User: How does this starting nanobody sit on its target, a metal-sulfur cluster assembly factor from Gemmatimonadota?

Nanobody: QVQLQESGGGLVQAGGSLRLSCTTSGFTSSLSVLSWFRQAPGEEREFVGRILRRDGATRYADSVKGRFTISRDNAKNTFYLQMNSLKTEDTAVYYCAAFDRSTGRWYWGQGTQVTVSS

Target: MPHASGGRDRWSEPLPERPDDGDAALRAALDEVLDPELPISVMELGLVYGVAFRDGTASVDLTFTATACPCMDFIKQDVRDRIAMEPWVNSVEINEVWDPPWTTARISEAGRGKLKALGVGA

Here is the predicted structure of the unmutated complex.
Amino acid sequence: MPHASGGRDRWSEPLPERPDDGDAALRAALDEVLDPELPISVMELGLVYGVAFRDGTASVDLTFTATACPCMDFIKQDVRDRIAMEPWVNSVEINEVWDPPWTTARISEAGRGKLKALGVGA
Amino acid sequence: QVQLQESGGGLVQAGGSLRLSCTTSGFTSSLSVLSWFRQAPGEEREFVGRILRRDGATRYADSVKGRFTISRDNAKNTFYLQMNSLKTEDTAVYYCAAFDRSTGRWYWGQGTQVTVSS
Repeated sequence: MPHASGGRDRWSEPLPERPDDGDAALRAALDEVLDPELPISVMELGLVYGVAFRDGTASVDLTFTATACPCMDFIKQDVRDRIAMEPWVNSVEINEVWDPPWTTARISEAGRGKLKALGVGA
Repeated sequence: QVQLQESGGGLVQAGGSLRLSCTTSGFTSSLSVLSWFRQAPGEEREFVGRILRRDGATRYADSVKGRFTISRDNAKNTFYLQMNSLKTEDTAVYYCAAFDRSTGRWYWGQGTQVTVSS
């Protein structure tokens, strides 16, 4: 703020007023972001450790099932794109979080139901 | 550096139509969402509509739904706002904006004036 000048710096200014509960709105948006291989959302797979909306910035704490997963960049890009469709979001930060490590215990009841329906579990 | 330039603004009578264009240049390959905003004098910037570049999915503000249409021409790095059935309340400076998924930030054009007279 104190060092802001006109012109391009204004593009990072907060967009119109956010919804009453920005964190809940972010979680709802993330529930539309599917795994690249399964029709199951990143929320249902328990990959989102946290969300926060503050001063126009959406911050997402995201984990993955393995550190060498080639889908990591694709998931991050999809998360960024989906959140950027929300008109009240000015910028998107993705934080990789590996502690605590992800386990299957984090899969939601809805996600387990979808896996069962697909016959995935071997 | 990404740059956006709006064009096509002007003076139009109520009930008329205008088509705005937003041409993107620079490092455009990571621009994934394009949005239109507008700002009337003394008011906050208002969301108008947005399009996801990959699949063409759109969203519109309720105030323009059914009258305004966003489209894209990825080959020309250009996005459009077709404005039909214009009202005096649509008078504003219209801005295009593009989200860069590699930086997580929006880039804005300089704006184009649309004036709707009765």

Reply: The structures and binding effects here are a model's predictions, plausible but unmeasured. Numbering is sequential along each chain and follows no antibody scheme.

In CDR3, Phe99 rests against the target's helical Arg80 and Ala84 and its strand residue Val92. Nanobody Arg101 pairs with target Asp81, Gly104 forms a backbone hydrogen bond with target Val92, and Trp106 lies against target Ala84 and Asn90. From CDR1 and CDR2, Ser32, Val33, Arg50, Leu52 and Arg54 meet the target's helix around Asp78, Asp81 and Met85. Framework Phe37, Phe47 and Trp108 touch target Leu15, Pro87 and Trp11, respectively.

User: What does the replacement Phe99→Tyr do in the nanobody?

Reply: It is predicted to impair binding. Phenylalanine fits against target Arg80, Ala84 and Val92, whereas the tyrosine candidate cannot be placed reliably. The added hydroxyl may suit this largely nonpolar contact poorly. The starting design remains the template, meaning the best design so far.

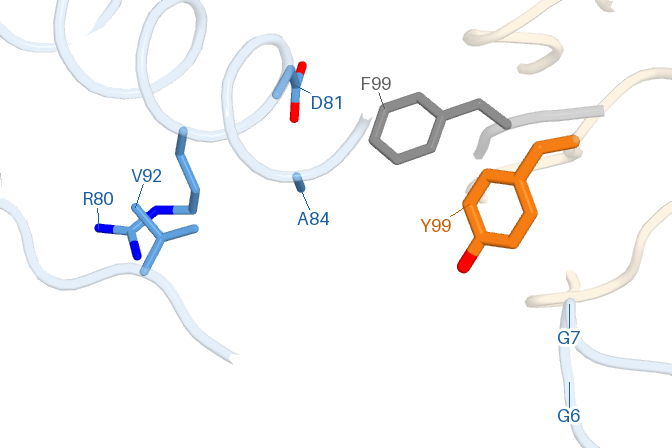
Phe99→Tyr beside target Arg80, Ala84 and Val92, with the old side chain gray, the new one orange and target residues blue. In every panel, a dashed line is a polar contact in that particular model; only those that persist from model to model count as bonds in the text.

User: And Phe99→Leu?

Reply: This candidate also ranks lower, with an uncertain placement. Leucine is nonpolar, but perhaps cannot span target Arg80, Ala84 and Val92 as the flat ring does.

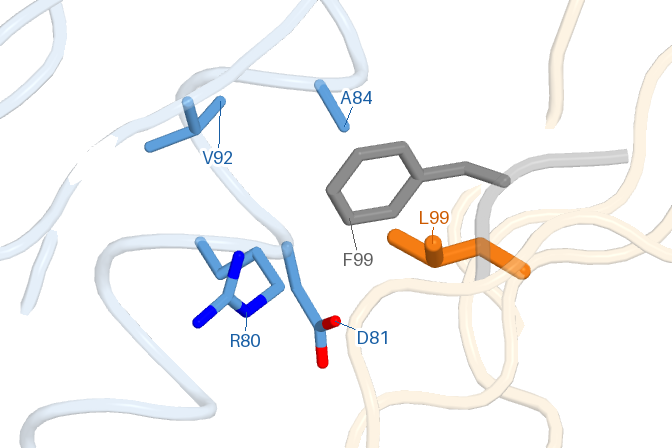
Phe99→Leu beside target Arg80, Ala84 and Val92.

User: What about Arg105→Thr in CDR3?

Reply: It is predicted to be helpful and enters the template. Arginine only grazes target Asn90 and Ser91, and threonine has no consistent contact. The nanobody shifts, so its Ser102 gains a backbone hydrogen bond to target Arg80 while its Arg50 leaves target Pro87. Removing a long, charged side chain may let the loop settle differently.

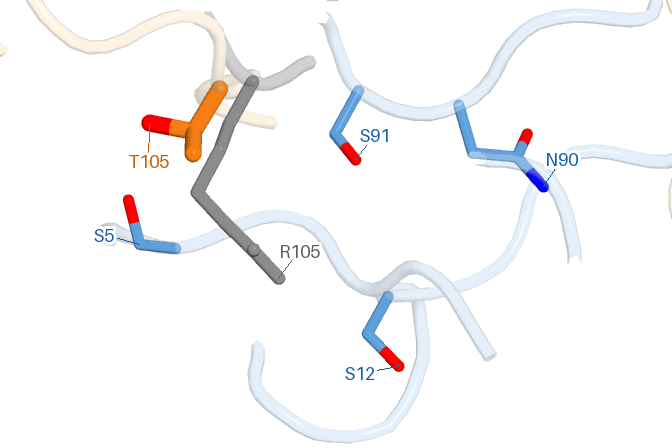
Arg105→Thr with target Asn90 and Ser91.

User: How does Ile51→Leu/Phe99→Leu fare?

Reply: It ranks far below the template. Ile51 in CDR2 only brushes target Met85, while Phe99 lies against target Arg80, Ala84 and Val92; with both replaced, no dependable arrangement emerges. Losing the ring is a plausible cause, though position 51 may contribute.

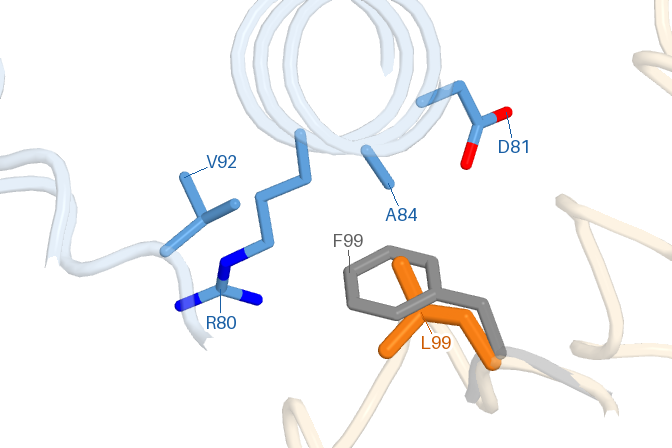
Phe99→Leu, overlaid on the template's pose, with target Arg80, Ala84 and Val92.

User: What happens with Gly104→Ala?

Reply: It is predicted to be very harmful. In this template, glycine makes only slight contact with target Asn90, Ser91 and Val92, yet alanine leaves the nanobody's position unresolved. The loop may need a backbone shape or close approach that glycine permits.

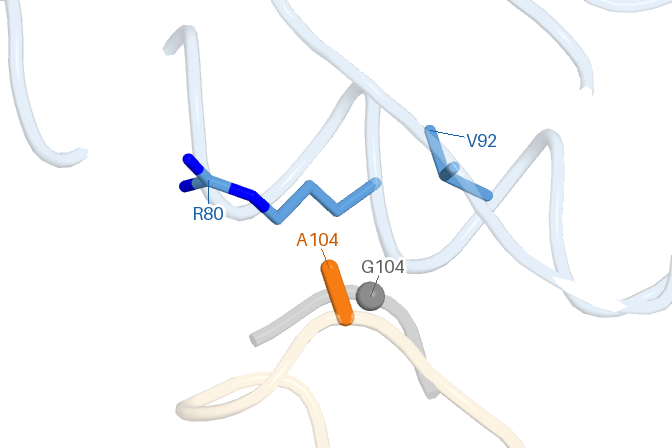
Gly104→Ala near target Arg80 and Val92.

User: And Ser102→Met/Trp106→Tyr, both in CDR3?

Reply: The pair ranks far lower. Ser102 has a backbone hydrogen bond to target Arg80, and Trp106 lightly touches target Ala84, Val89 and Asn90. The candidate has no trustworthy placement. Extra bulk at 102 or a smaller ring at 106 could disturb the loop, but their effects cannot be separated.

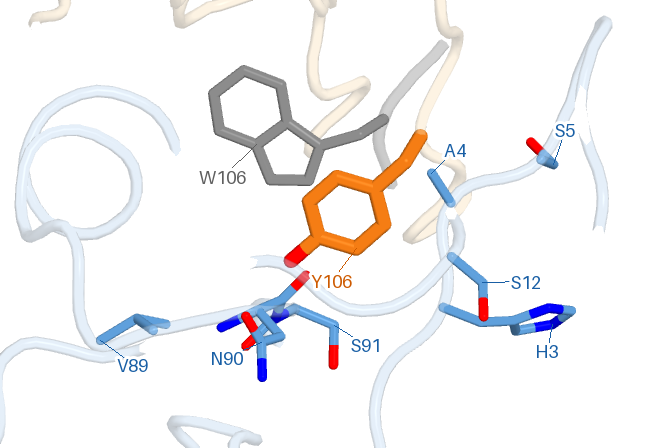
Trp106→Tyr, overlaid on the template's pose, with target Val89, Asn90 and Ser91.

User: What comes of Arg101→Thr/Thr103→Ile?

Reply: Together they are predicted to improve binding, and both carry forward. Thr101 retains contact with target Gln77 and the backbone bond to target Arg80, exchanging the salt bridge to target Asp81 for a hydrogen bond. The faint contact at position 103 moves from target Arg80 to Val92. Elsewhere, nanobody Phe37 gains contact with target Leu15, and nanobody Ser102 loses its backbone bond. A compact polar residue may suit the helix, but neither replacement can take the credit alone.

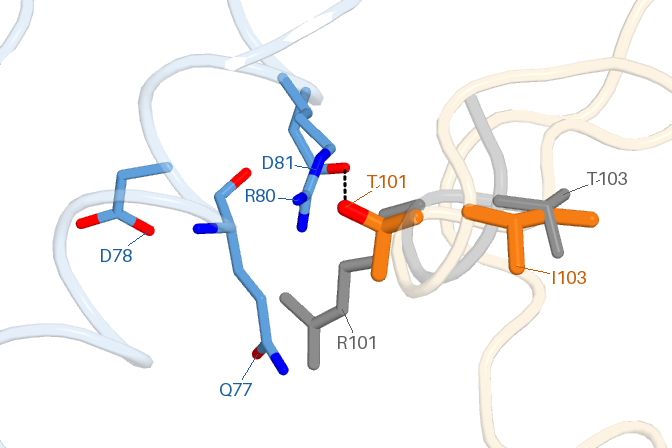
Arg101→Thr/Thr103→Ile with target Gln77, Arg80 and Asp81.

User: How about Arg54→Tyr in CDR2?

Reply: It is predicted to impair binding severely. Arginine forms salt bridges with target Asp78 and Asp81, and the tyrosine candidate finds no reliable position. A neutral ring probably cannot stand in for a positive charge at this acidic patch.

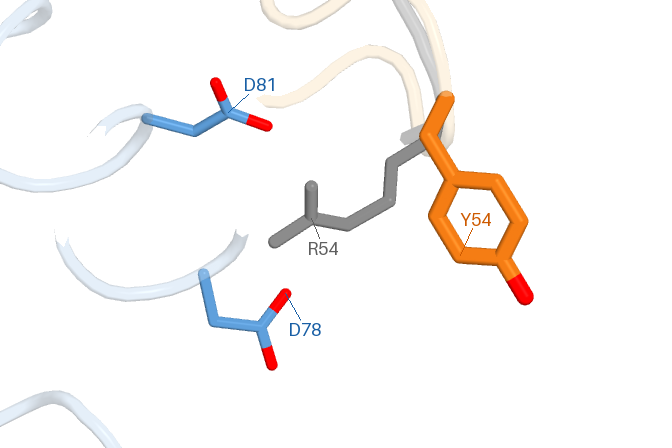
Arg54→Tyr beside target Asp78 and Asp81.

User: What does Tyr107→Gly do?

Reply: The candidate ranks much lower. This CDR3 tyrosine has no consistent target contact, yet with glycine the complex becomes uncertain. The contacts do not explain this; the ring may support the loop's own shape.

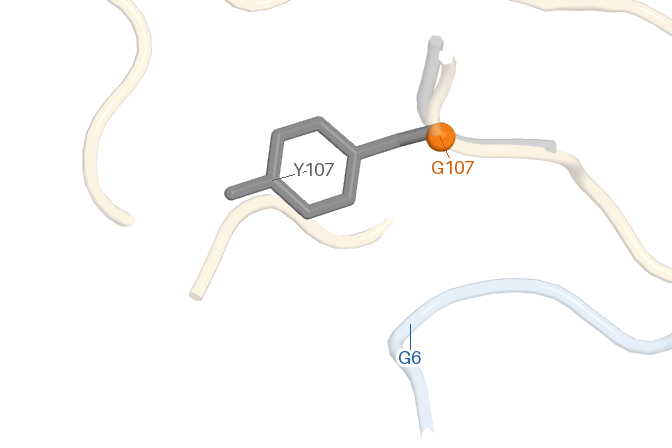
Tyr107→Gly, overlaid on the template's pose, with target Gly6.

User: And Leu52→Arg in CDR2?

Reply: This candidate ranks higher and becomes the template. Leucine lies against target Asp81 and Met85, while arginine keeps only Met85. Nanobody Phe37 loses target Leu15, and nanobody Arg54 loses its bridge to target Asp81. These losses do not explain the gain, although more positive charge near an acidic helix might help.

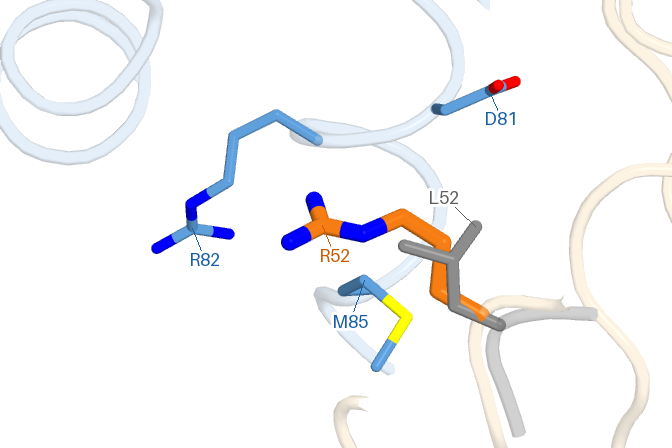
Leu52→Arg with target Asp81, Arg82 and Met85.

User: What is the effect of Thr105→Gln?

Reply: It is predicted to be harmless, ranking about level, so threonine stays. Glancing contacts with target Arg8, Asn90 and Ser91 give way to equally light ones with Asp9 and Ser91. Nanobody Thr101 gains a hydrogen bond to the target's Gln77 backbone, and nanobody Trp106 settles against target Asn90, without evident benefit.

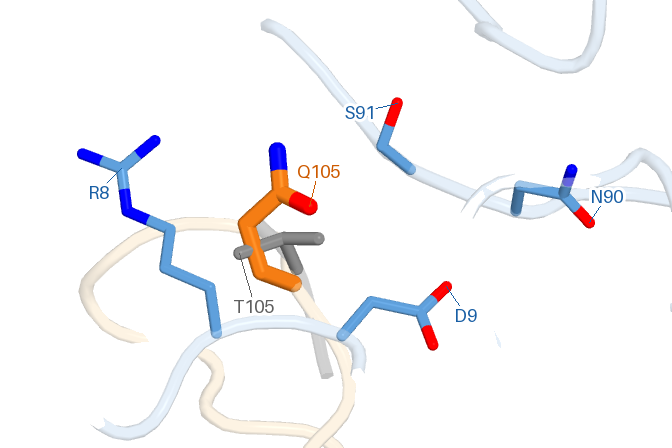
Thr105→Gln near target Arg8, Asp9, Asn90 and Ser91.

User: How does Phe99→Leu fare on this template?

Reply: Here it is predicted to be very harmful. The ring still spans target Arg80, Ala84 and Val92, and leucine again gives no credible placement. Nonpolar character alone seems insufficient.

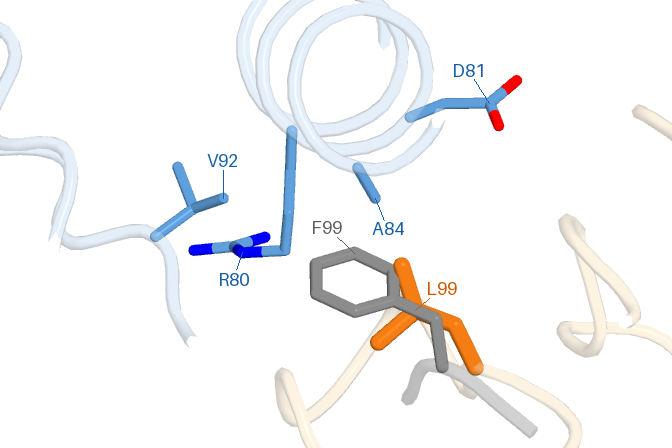
Phe99→Leu with target Arg80, Ala84 and Val92.

User: What about Thr101→Tyr?

Reply: It ranks lower. Tyrosine keeps the contact with target Gln77 and the backbone bond to target Arg80, and also leans on Arg80, but loses the hydrogen bond to target Asp81. Nanobody Phe37 and Arg45 gain contact with target Leu15, and nanobody Thr105 bonds to the target's Asn90 backbone. Engaging Asp81, as both arginine and threonine do, may matter more than these additions.

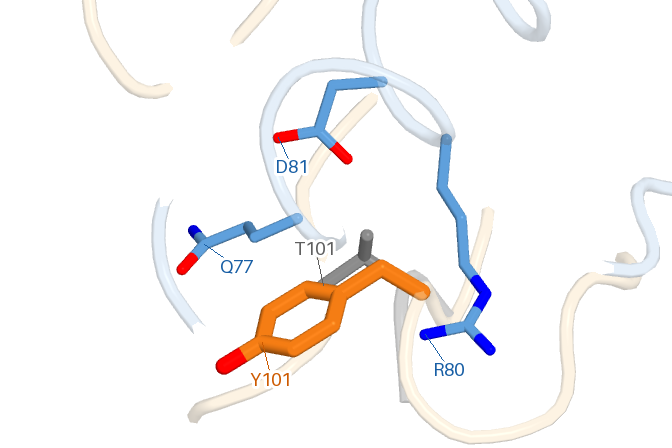
Thr101→Tyr beside target Gln77, Arg80 and Asp81.

User: And Ser32→Thr/Ala57→Ile?

Reply: The pair is predicted to be harmless but no better, leaving the template unchanged. In CDR1, threonine preserves serine's hydrogen bond to target Asp81 and adds packing there. In CDR2, either residue at 57 merely skims target Met85. Nanobody Phe37 and Arg45 gain target Leu15, and nanobody Trp106 gains target Asn90. Retaining the hydroxyl may explain the tolerance at 32.

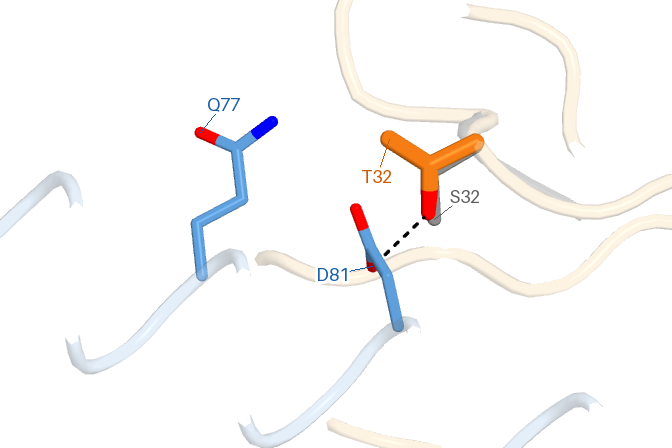
Ser32→Thr with target Gln77 and Asp81.

User: What happens with Arg59→Met/Ile103→Leu?

Reply: The combination is predicted to impair binding. Arg59 in CDR2 forms a salt bridge with target Glu86, though it sits near the like charge of target Arg82. Methionine instead rests on target Met85 and Pro87. Leu103 loses isoleucine's slight contacts with target Arg8 and Val92. The lost bridge may outweigh the new packing, but either replacement could be responsible.

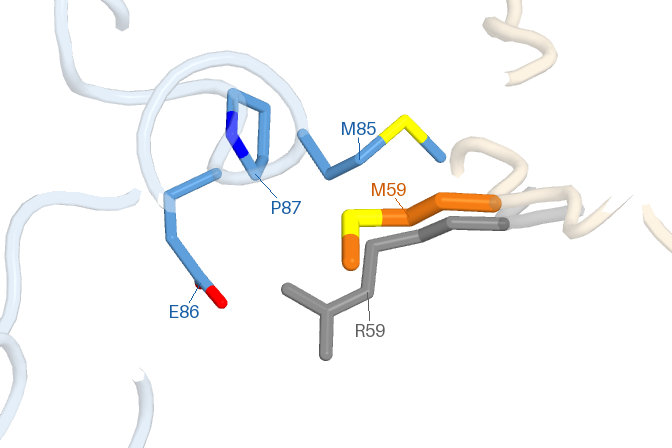
Arg59→Met beside target Met85, Glu86 and Pro87.

User: What does Phe99→Tyr do on the current template?

Reply: It ranks far lower. Tyrosine keeps phenylalanine's contacts with target Arg80 and Ala84 but loses Val92, suggesting that the hydroxyl keeps the ring from seating against the strand.

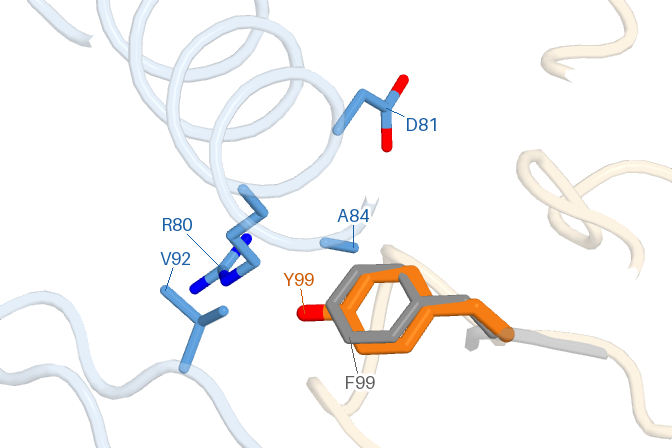
Phe99→Tyr with target Arg80, Ala84 and Val92.

User: How about Gly104→Pro?

Reply: It is predicted to impair binding greatly. Glycine's backbone hydrogen bond with target Val92 gives way to a faint touch, and nanobody Phe99 loses Val92 too. Proline lacks a backbone amide hydrogen, but since alanine also fares poorly, size or backbone shape probably matters as well.

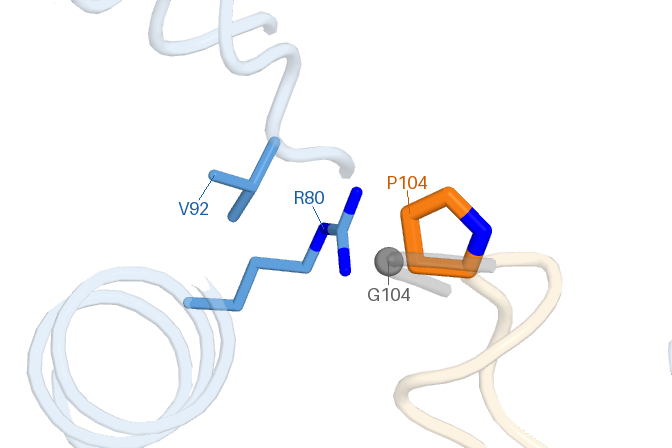
Gly104→Pro near target Arg80 and Val92.

User: And Thr58→Phe in CDR2?

Reply: It is predicted to be helpful and joins the template. Both residues only graze target Met85, and nanobody Val33 loses contact with target Asp81, so the contacts leave the gain unexplained.

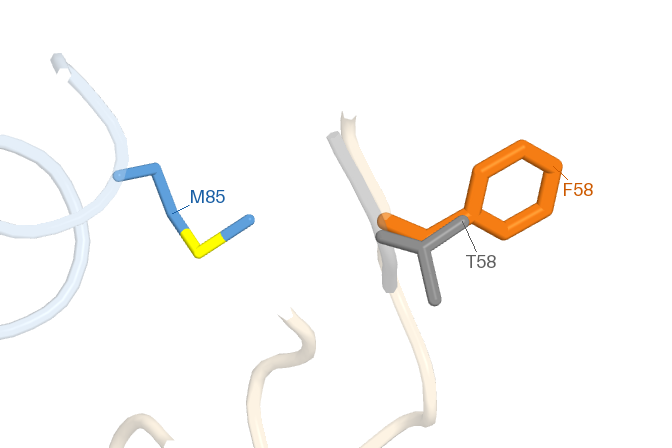
Thr58→Phe near target Met85.

User: Which design ranks highest overall?

Reply: The one carrying Leu52→Arg/Thr58→Phe/Arg101→Thr/Thr103→Ile/Arg105→Thr. It ranks far above the start and has a confidently predicted interface.

Its sequence: QVQLQESGGGLVQAGGSLRLSCTTSGFTSSLSVLSWFRQAPGEEREFVGRIRRRDGAFRYADSVKGRFTISRDNAKNTFYLQMNSLKTEDTAVYYCAAFDTSIGTWYWGQGTQVTVSS

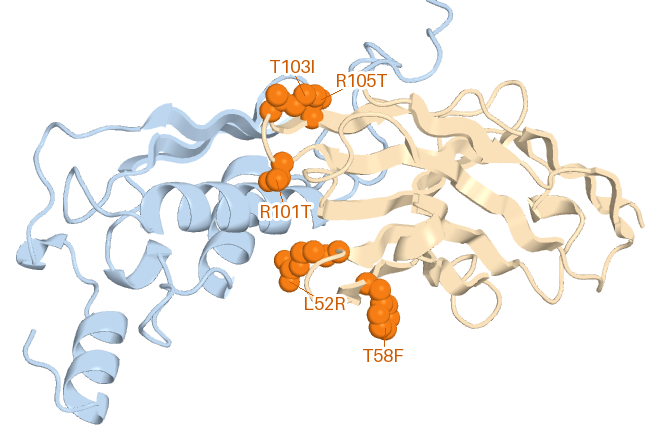
The whole final complex, with the target pale blue, the nanobody pale orange and side chains that differ from the start as orange spheres.

User: What does this target want from a binder?

Reply: The predictions favor a CDR3 that holds the target's helix and strand together: phenylalanine at 99 across target Arg80, Ala84 and Val92, and glycine at 104 against the Val92 backbone. Target Asp81 suits small hydroxyl side chains, with serine or threonine at binder position 32 and threonine at 101.

In CDR2, they favor arginine at 54 facing target Asp78, at 52 beside the same helix, and probably at 59 facing target Glu86. Phenylalanine at 58 and a neutral polar residue at 105 are also favored, despite little direct contact. Around this core, binder Val33, Phe47 and Arg50 cover target Met85 and Pro87, binder Trp106 covers target Ala84 and Asn90, and framework Phe37, Arg45, Tyr95 and Trp108 cover target Trp11 and Leu15.

The predictions argue against leucine or tyrosine at binder position 99, alanine or proline at 104, and tyrosine at 54 or 101. They also disfavor glycine at 107, a reminder that a residue with no lasting target contact can still matter.